User: What is the starting design, and how does it sit on its target? These are the sequences.

Target, a Taibaiella lipoprotein or one domain of it: MLNVKGSFIVFVAALSLASCQPTKDDYRKDFVKGCVNRYAKDSSVASVPGRKLVEEYCNCVGDNLNAQMDASQWRTFNKSDDTSMSKYQSYIRPCREDFERKKVLLPRE

Starting nanobody (VHH): QVQLQESGGGLVQAGGSLRVSCAASGRNVSRYIMAWFRQAPGKEREFLAAMDFLEFTKYGDSVRGRFTISRDYAKNSVDLQLDGLRPEDTAVYYCAAAGPGASLSDIDEYDYWGQGTQVTVSS

Predicted structure:
């Protein structure tokens, strides 16, 4: 008389733990959300076209950073107040220049 | 901690241009909001321009279209290009720095200040 103990009981917990870590795309998504939330409040872009321009800007920066960083580098970028921005400037500046060019064309409030 | 030093002030005729610069030392400020303010005699300190570490910019209404802020992260510096100067632009120009979460234009959120540089615009 053999006791049947071949039950598959615990794999779900291990998969749940593995799936809890953010991917680089999760970090990009959170970055873009925070960027839009911060900048769309500025009065110079506080219109429907202005908010869309901020969204475009934030996605541009998020995409350019995400092309250069993995998940570990995103964590470092998010946590360090002392990380030099000089190496990221070439990824951000084209987005700013495009944003400033388009911002001049927005209707005045 | 952070020391800010302005330079490039001086005397200029109306309609002229001037570039003021701010060098930061003590620590890297590339993640800080960097801003310019000015104070004319008998007036309160006025917000001019700010740029954060993502290069998002904000300008005061009185200077929009005439002044341009720029940063050099490798040199730890921020500049303000002053174009179309008028006698009412005569003031002491101050560089300031705030933590990355601060409001760009709220003077009370700026923790670090330079000593200022005088700009005088003659008619």
């Amino acid at each position: 008389m053999l006791n049947v103990k071949g039950s598959f009981i615990v794999f779900v917990a291990a998969l749940s733990l593995a799936s809890c870590q953010p991917t680089k795309d999760d970090y990009r998504k959170d970055f873009v959300k925070g960027c839009v939330n911060r900048y769309a409040k500025d009065s110079s872009v506080a219109s429907v076209p202005g908010r869309k321009l901020v969204e475009e800007y934030c996605n541009c920066v998020g995409d350019n950073l995400n092309a250069q960083m993995d998940a570990s580098q995103w964590r470092t970028f998010n946590k360090s107040d002392d990380t030099s921005m000089s190496k990221y400037q070439s990824y951000i500046r084209p987005c700013r220049e495009d944003f400033e060019r388009k911002k001049v064309l927005l209707p005045r409030e | 901690q952070v020391q800010l030093q302005e330079s490039g002030g001086g005397l200029v005729q109306a309609g002229g241009s001037l570039r003021v610069s701010c060098a930061a030392s003590g620590r890297n400020v590339s993640r800080y909001i960097m801003a310019w303010f000015r104070q004319a005699p008998g007036k309160e300190r006025e917000f001019l321009a700010a740029m954060d570490f993502l290069e998002f910019t904000k300008y005061g209404d009185s200077v929009r279209g005439r002044f341009t802020i720029s940063r050099d992260y490798a040199k730890n510096s921020v500049d303000l290009q002053l174009d179309g100067l008028r006698p009412e632009d005569t003031a002491v120009y101050y560089c300031a720095a705030a933590g990355p979460g601060a409001s760009l234009s709220d003077i009370d959120e700026y923790d670090y200040w330079g000593q200022g540089t005088q700009v005088t615009v003659s008619s």

Model: The binder's CDR2 loop lies against a largely helical surface that includes target Phe31, Arg38, Tyr39, Tyr57 and Phe99. CDR1 meets the target loop around Met85, and the CDR3 backbone hydrogen-bonds to target Arg38. Numbering is sequential along each chain, not by an antibody scheme. All structures and binding outcomes here are computed estimates, and none has been measured.

User: What happens with binder Leu54 to Ser and Gly101 to Ser? Leu54 rests on target Phe31 and Tyr39, with a backbone hydrogen bond to Tyr57. The Gly101 backbone bonds to target Arg38.

Model: Computed binding goes down sharply, and no reliable pose emerges. Serine may be too small and polar for leucine's aromatic surroundings, though either mutation could be responsible.

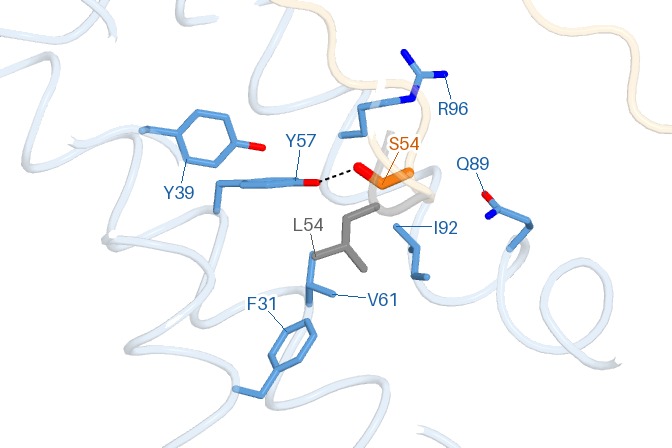
Leu54 to Ser near target Phe31, Tyr39 and Tyr57, with the old side chain gray, the new one orange and target residues blue. Here and below, any dashes link polar atoms that lie close in one sampled model; some don't hold up in repeat predictions, and the text doesn't count them.

User: And Arg27 to Leu with Arg31 to Lys? Arg27 has no lasting contact, while Arg31 hydrogen-bonds to the backbone of target Phe77 and Ser80 and lies against Met85.

Model: This variant is far less likely to bind, by the model, which cannot place it confidently. Lysine may fail to reproduce arginine's spread of hydrogen bonds, but the mutations are not separated.

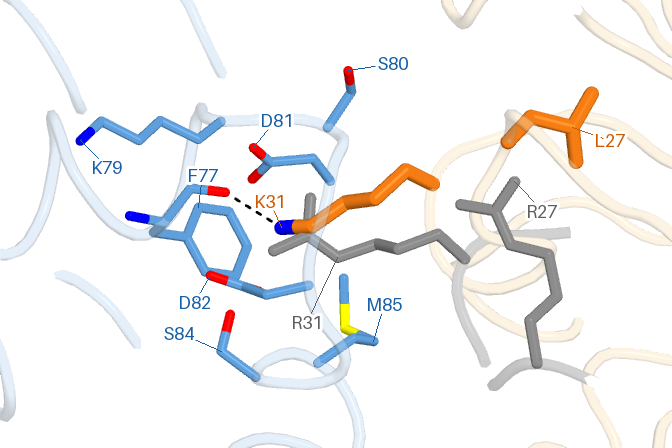
Arg31 to Lys and Arg27 to Leu, with target Phe77, Ser80, Asp82 and Met85.

User: What about Phe53 to Asp with Leu104 to Phe? Phe53 lies on target Met85, and Leu104 grazes target Arg38.

Model: The pair is predicted to be advantageous and becomes the parent sequence. Asp53 forms a salt bridge with target Arg38, while Phe104 brushes Tyr39. Binder Leu54 shifts from target Tyr39 to Arg38, and binder Lys58 and Gly101 lose contacts. The new charge pairing is a plausible cause, though neither mutation is tested alone.

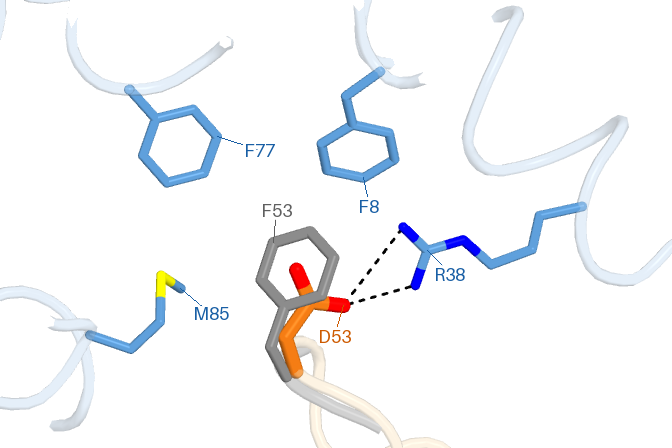
Phe53 to Asp, with target Arg38, Phe77 and Met85.

User: Binder Thr57 now only skims target Arg96, Glu100 and Lys103. How does Thr57 to Trp fare?

Model: It is predicted to be tolerated, without a gain, so the parent sequence stays. Tryptophan settles against target Arg96, Phe99 and Glu100, which suggests there is room here but little reward for filling it.

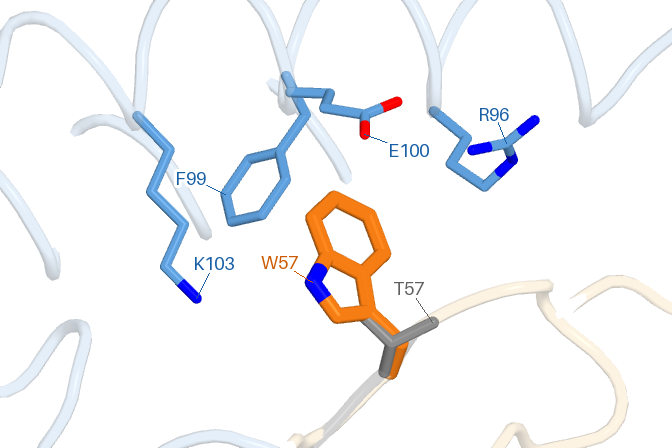
Thr57 to Trp, with target Arg96, Phe99, Glu100 and Lys103.

User: What of Asp52 to Leu with Pro100 to Ala? Asp52 makes a salt bridge to target Arg38 and both hydrogen-bonds to and rests on Tyr39. Pro100 has no stable contact.

Model: The variant is far inferior by the score and has no dependable pose. Leucine can make neither of the polar interactions, the likelier explanation, although removing proline could also alter CDR3.

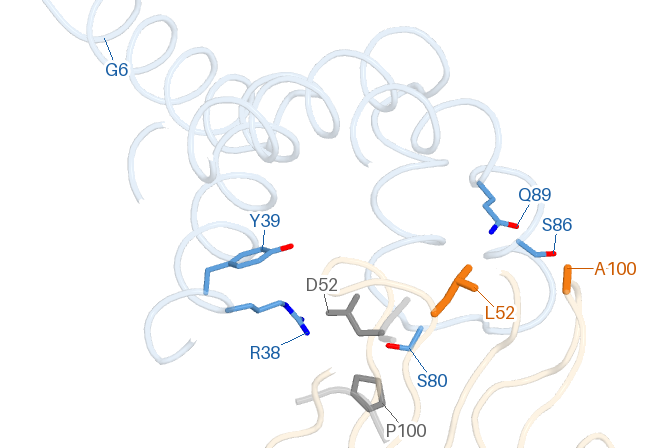
Asp52 to Leu and Pro100 to Ala, with target Arg38 and Tyr39.

User: Binder Phe56 sits against target Tyr39, Asp42 and Phe99. What does Phe56 to Val do?

Model: Computed binding goes down. Valine touches target Arg38 and Tyr39 but no longer Asp42 or Phe99, and binder Asp52 loses its hold on target Tyr39. Valine seems too short to span this site.

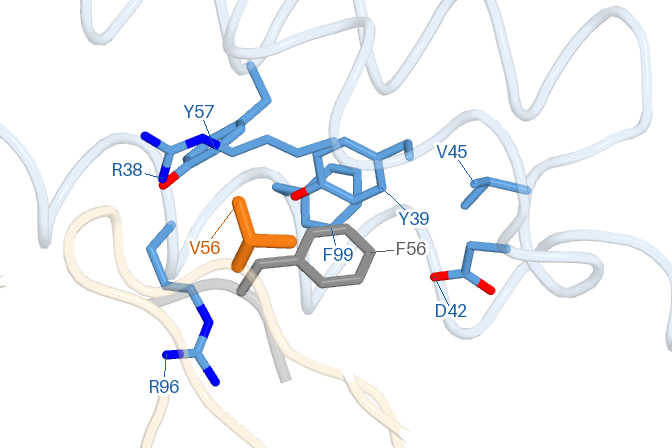
Phe56 to Val, with target Arg38, Tyr39, Asp42 and Phe99.

User: And Asn28 to Thr with Lys58 to Thr? Asn28 lightly touches target Asp82, Thr83 and Ser84, and Lys58 grazes target Asp42.

Model: Computed binding is about unchanged, and the parent sequence is kept. Thr28 rests on target Asp82, and Thr58 skims Asp42 and Ser44. Both original side chains appear peripheral.

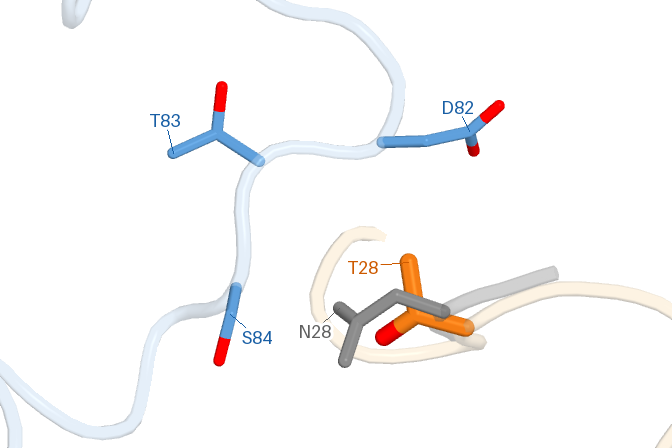
Asn28 to Thr, with target Asp82, Thr83 and Ser84.

User: How about Phe56 to Tyr, where the ring meets target Tyr39, Asp42 and Phe99?

Model: This variant is more likely to bind, by the model, and is the new parent sequence. Tyr56 lies against target Tyr39, Tyr57 and Phe99 and hydrogen-bonds to Asp42. The added hydroxyl probably satisfies that carboxylate while the ring keeps its aromatic neighbours.

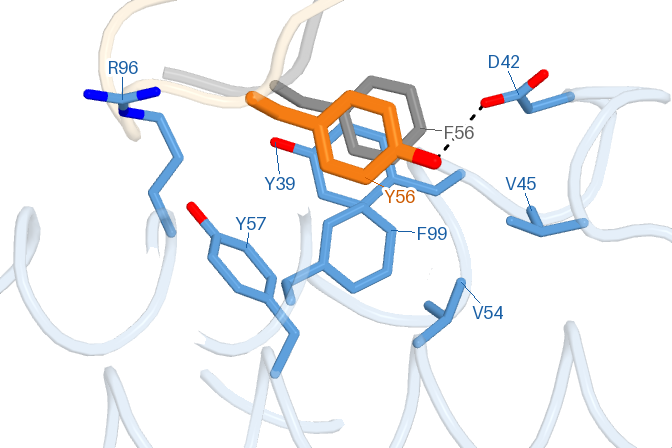
Phe56 to Tyr, with target Tyr39, Asp42, Tyr57 and Phe99.

User: What does Asn28 to Val do, given asparagine's light contact with target Asp82, Thr83 and Ser84?

Model: It is predicted to be damaging. Valine rests on target Asp82, but binder Arg27 loses a salt bridge to that residue, and binder Ser30 loses its hydrogen bond to the target Met85 backbone. Since similarly shaped threonine was tolerated, a wholly nonpolar side chain may unsettle CDR1.

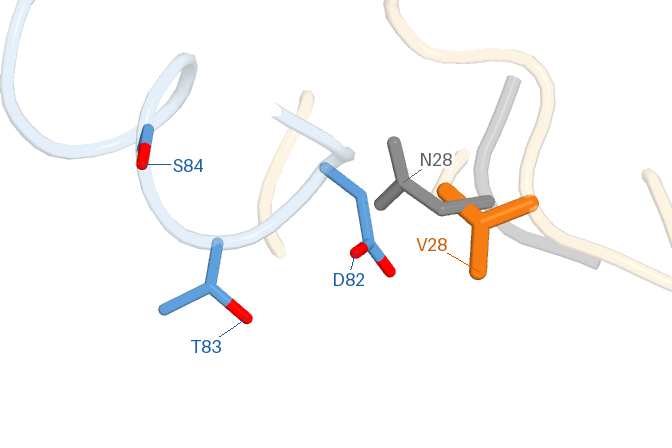
Asn28 to Val, with target Asp82, Thr83 and Ser84.

User: And Asp53 to Trp with Thr57 to Trp? Asp53 pairs with target Arg38, and Thr57 currently hydrogen-bonds to target Glu100.

Model: The result is inferior by the score. Trp53 lies on target Phe31, Phe77 and Met85, giving up the salt bridge, while Trp57 meets Arg96 and still bonds to Glu100. Binder Arg27 and Ser30 again lose their polar contacts. Trp57 alone was neutral earlier, so bulk at 53 is the likelier problem.

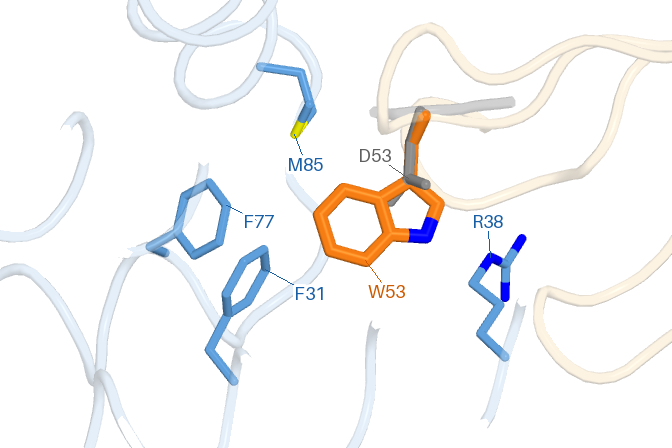
Asp53 to Trp, with target Phe31, Arg38, Phe77 and Met85.

User: What about Asp52 to Phe with Glu55 to Lys? Asp52 holds target Arg38 and Tyr39. Glu55 forms salt bridges with target Arg93 and Arg96, hydrogen-bonds to Gln89 and touches Ile92.

Model: Computed binding goes down steeply, leaving no trustworthy pose. Phenylalanine removes a charge pair and lysine brings positive charge toward the target's arginines, so either could be the cause.

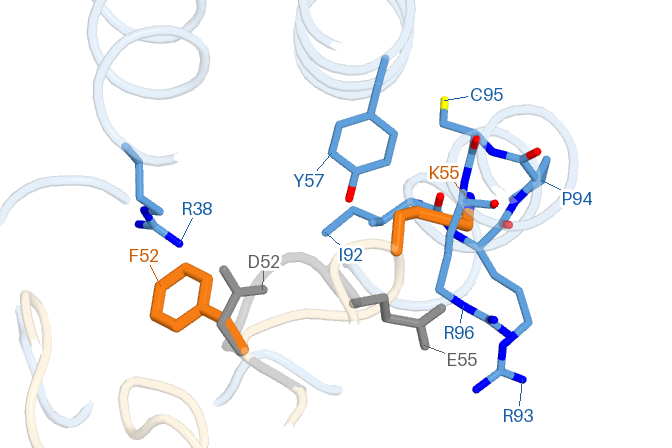
Glu55 to Lys and Asp52 to Phe, laid onto the parent sequence's pose, with target Arg38, Arg93 and Arg96.

User: And Asp53 to Ser with Leu54 to Ile? Asp53 pairs with target Arg38. Leu54 rests on target Phe31 and Arg38, its backbone bonded to Tyr57.

Model: They are predicted to be tolerated, and the parent sequence stands. Ser53 only brushes target Met85 and Ile92. Ile54 keeps the backbone bond and fits against target Phe31, Tyr39, Tyr57 and Ile92, while binder Ala102 and Phe104 pick up target Arg38. These contacts may offset the missing salt bridge.

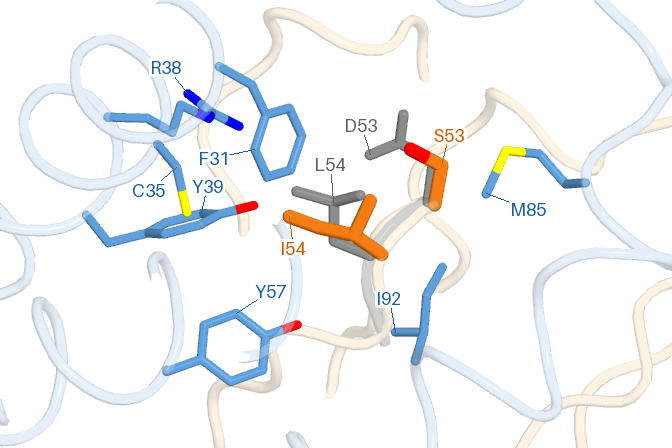
Leu54 to Ile and Asp53 to Ser, with target Phe31, Arg38, Tyr39, Tyr57 and Ile92.

User: What happens with Asn28 to Ser and Leu54 to Met? Asn28 skims the target loop around Thr83, and Leu54 lies on target Phe31 and Arg38.

Model: The variant is less likely to bind, by the model. Ser28 remains peripheral, and Met54 meets target Phe31, Cys35 and Tyr39, retaining the backbone bond. Binder Arg27 loses its salt bridge to target Asp82, and binder Arg64 comes close to the like-charged target Arg108. The pose may shift unfavorably, through either mutation.

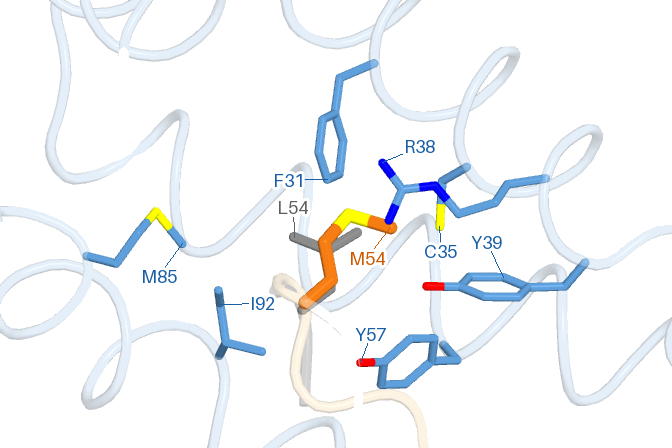
Leu54 to Met, with target Phe31, Cys35, Arg38 and Tyr39.

User: And Glu55 to Ala with Thr57 to Ala? Glu55 engages target Gln89, Ile92, Arg93 and Arg96, and Thr57 hydrogen-bonds to target Glu100.

Model: Computed binding goes up, and both mutations enter the parent sequence. Ala55 rests on target Arg96, Ala57 just reaches Glu100 and Lys103, and a backbone hydrogen bond to target Gln89 now comes from binder Asp53 instead of Arg71. The contacts do not readily explain the gain, since salt bridges disappear. Smaller side chains may let CDR2 seat better.

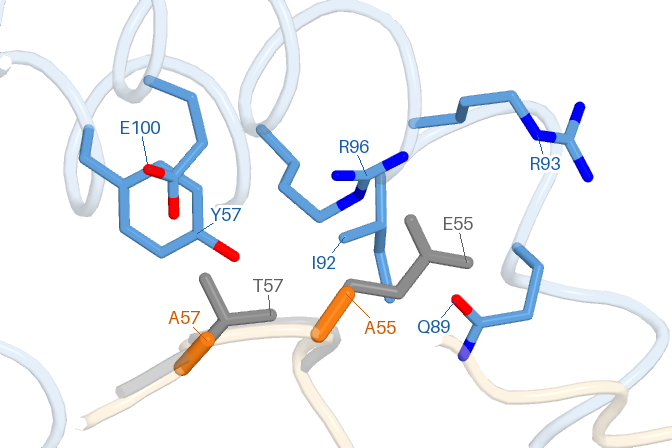
Glu55 to Ala and Thr57 to Ala, with target Gln89, Arg93, Arg96 and Glu100.

User: Binder Tyr56 contacts target Tyr39, Tyr57 and Phe99 and hydrogen-bonds to Asp42. How does Tyr56 to Ile fare?

Model: It is predicted to be severely damaging. Isoleucine keeps target Tyr39 and Tyr57 but misses Asp42 and Phe99. Like valine, it probably lacks the ring's reach.

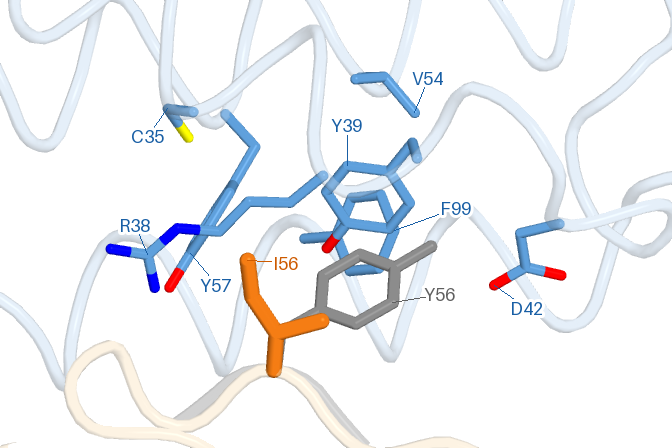
Tyr56 to Ile, with target Tyr39, Asp42, Tyr57 and Phe99.

User: What about Ser30 to Asp with Tyr56 to Met? Ser30 touches target Met85 and bonds to its backbone, and Tyr56 links the target's aromatic cluster to Asp42.

Model: This variant is inferior by the score. Asp30 keeps serine's contacts and adds target Ser84. Met56 reaches target Tyr39, Tyr57 and Phe99 but loses Asp42, while binder Asp53 and Ala55 let go of target Gln89 and Arg96. Losing tyrosine's ring and hydroxyl may be the cost, though Asp30 could contribute.

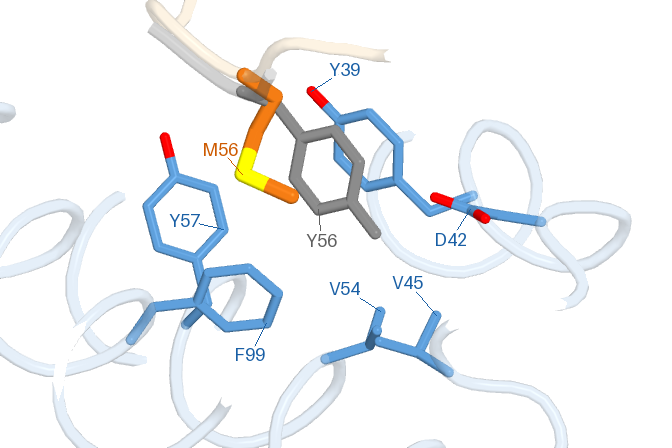
Tyr56 to Met, with target Tyr39, Asp42, Tyr57 and Phe99.

User: And Asp52 to Thr with Phe104 to Gly? Asp52 holds target Arg38 and Tyr39, and Phe104 now rests on that tyrosine too.

Model: The variant is much less likely to bind, by the model, and finds no convincing pose. Losing the charge and the ring together plausibly strips support from this patch.

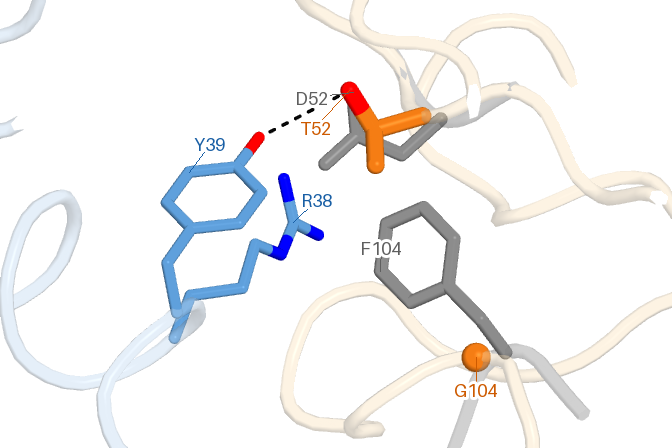
Asp52 to Thr and Phe104 to Gly, with target Arg38 and Tyr39.

User: What of Asp52 to Gln with Tyr56 to Phe? Asp52 bonds to target Arg38 and Tyr39, and Tyr56 to target Asp42.

Model: Computed binding goes down heavily, with no reliable placement. Earlier parent sequences docked with Phe56, so suspicion falls mainly on glutamine, which is longer than aspartate and uncharged.

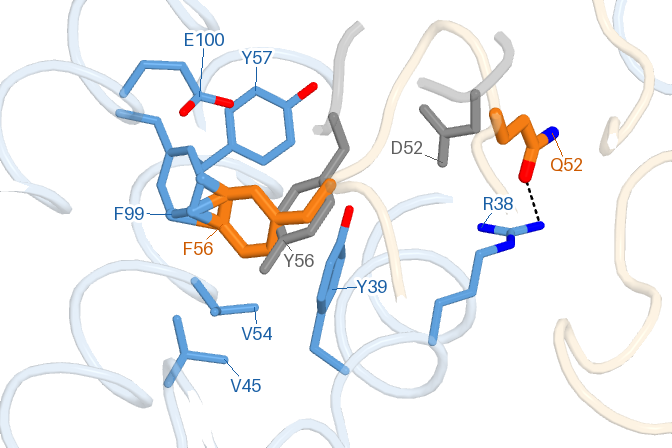
Tyr56 to Phe and Asp52 to Gln, with target Arg38, Tyr39, Tyr57 and Phe99.

User: And Leu54 to Pro? Leucine lies on target Phe31 and Arg38, with its backbone hydrogen bond to Tyr57.

Model: That is predicted to be highly damaging, and the pose becomes uncertain. Proline constrains the backbone and has no amide hydrogen, so it may disrupt both the loop's shape and that bond.

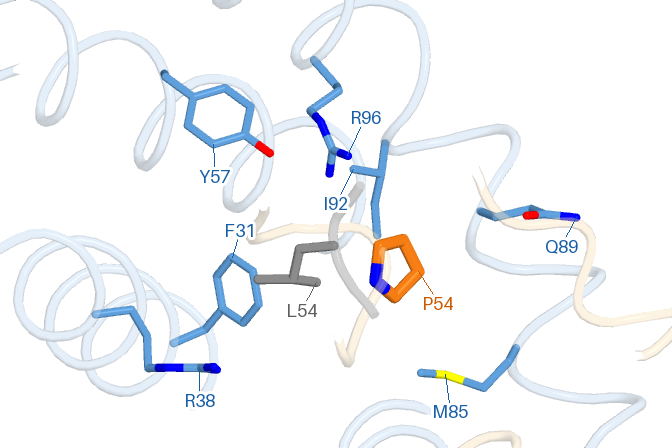
Leu54 to Pro, with target Phe31, Arg38 and Tyr57.

User: Which design is best overall?

Model: It is the parent sequence carrying Phe53 to Asp, Glu55 to Ala, Phe56 to Tyr, Thr57 to Ala and Leu104 to Phe. It is far superior to the start by the score, with a confidently predicted interface.

Final sequence: QVQLQESGGGLVQAGGSLRVSCAASGRNVSRYIMAWFRQAPGKEREFLAAMDDLAYAKYGDSVRGRFTISRDYAKNSVDLQLDGLRPEDTAVYYCAAAGPGASFSDIDEYDYWGQGTQVTVSS

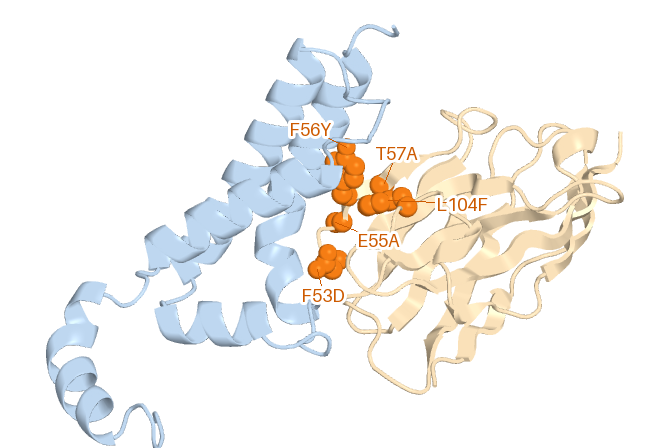
The whole final complex, with the target pale blue, the binder pale orange and side chains that differ from the start as orange spheres.

User: What does this target want from a binder?

Model: The predictions favor an interface centered on CDR2. Binder Asp52 pairs with target Arg38 and Tyr39, and every variant replacing it loses a reliable pose, though each carries a second mutation. Position 53 suits aspartate, also facing target Arg38, with serine tolerated alongside Ile54. Position 54 suits leucine or isoleucine against target Phe31, with its backbone bonded to target Tyr57.

The clearest predicted preference is tyrosine at 56, its ring among target Tyr39, Tyr57 and Phe99 and its hydrogen bond reaching Asp42. Alanines at 55 and 57 are favored as a pair. Around this core, binder Ser30 and Arg31 hold the target near Met85, Tyr73 rests on target Ser86 and Gln89, and Phe104 lies on target Tyr39.

The predictions argue against proline at 54, valine or isoleucine at 56 and valine at 28. Less certainly, since these come in pairs, they argue against replacing binder Asp52 or Arg31, tryptophan at 53, and serine or methionine at 54.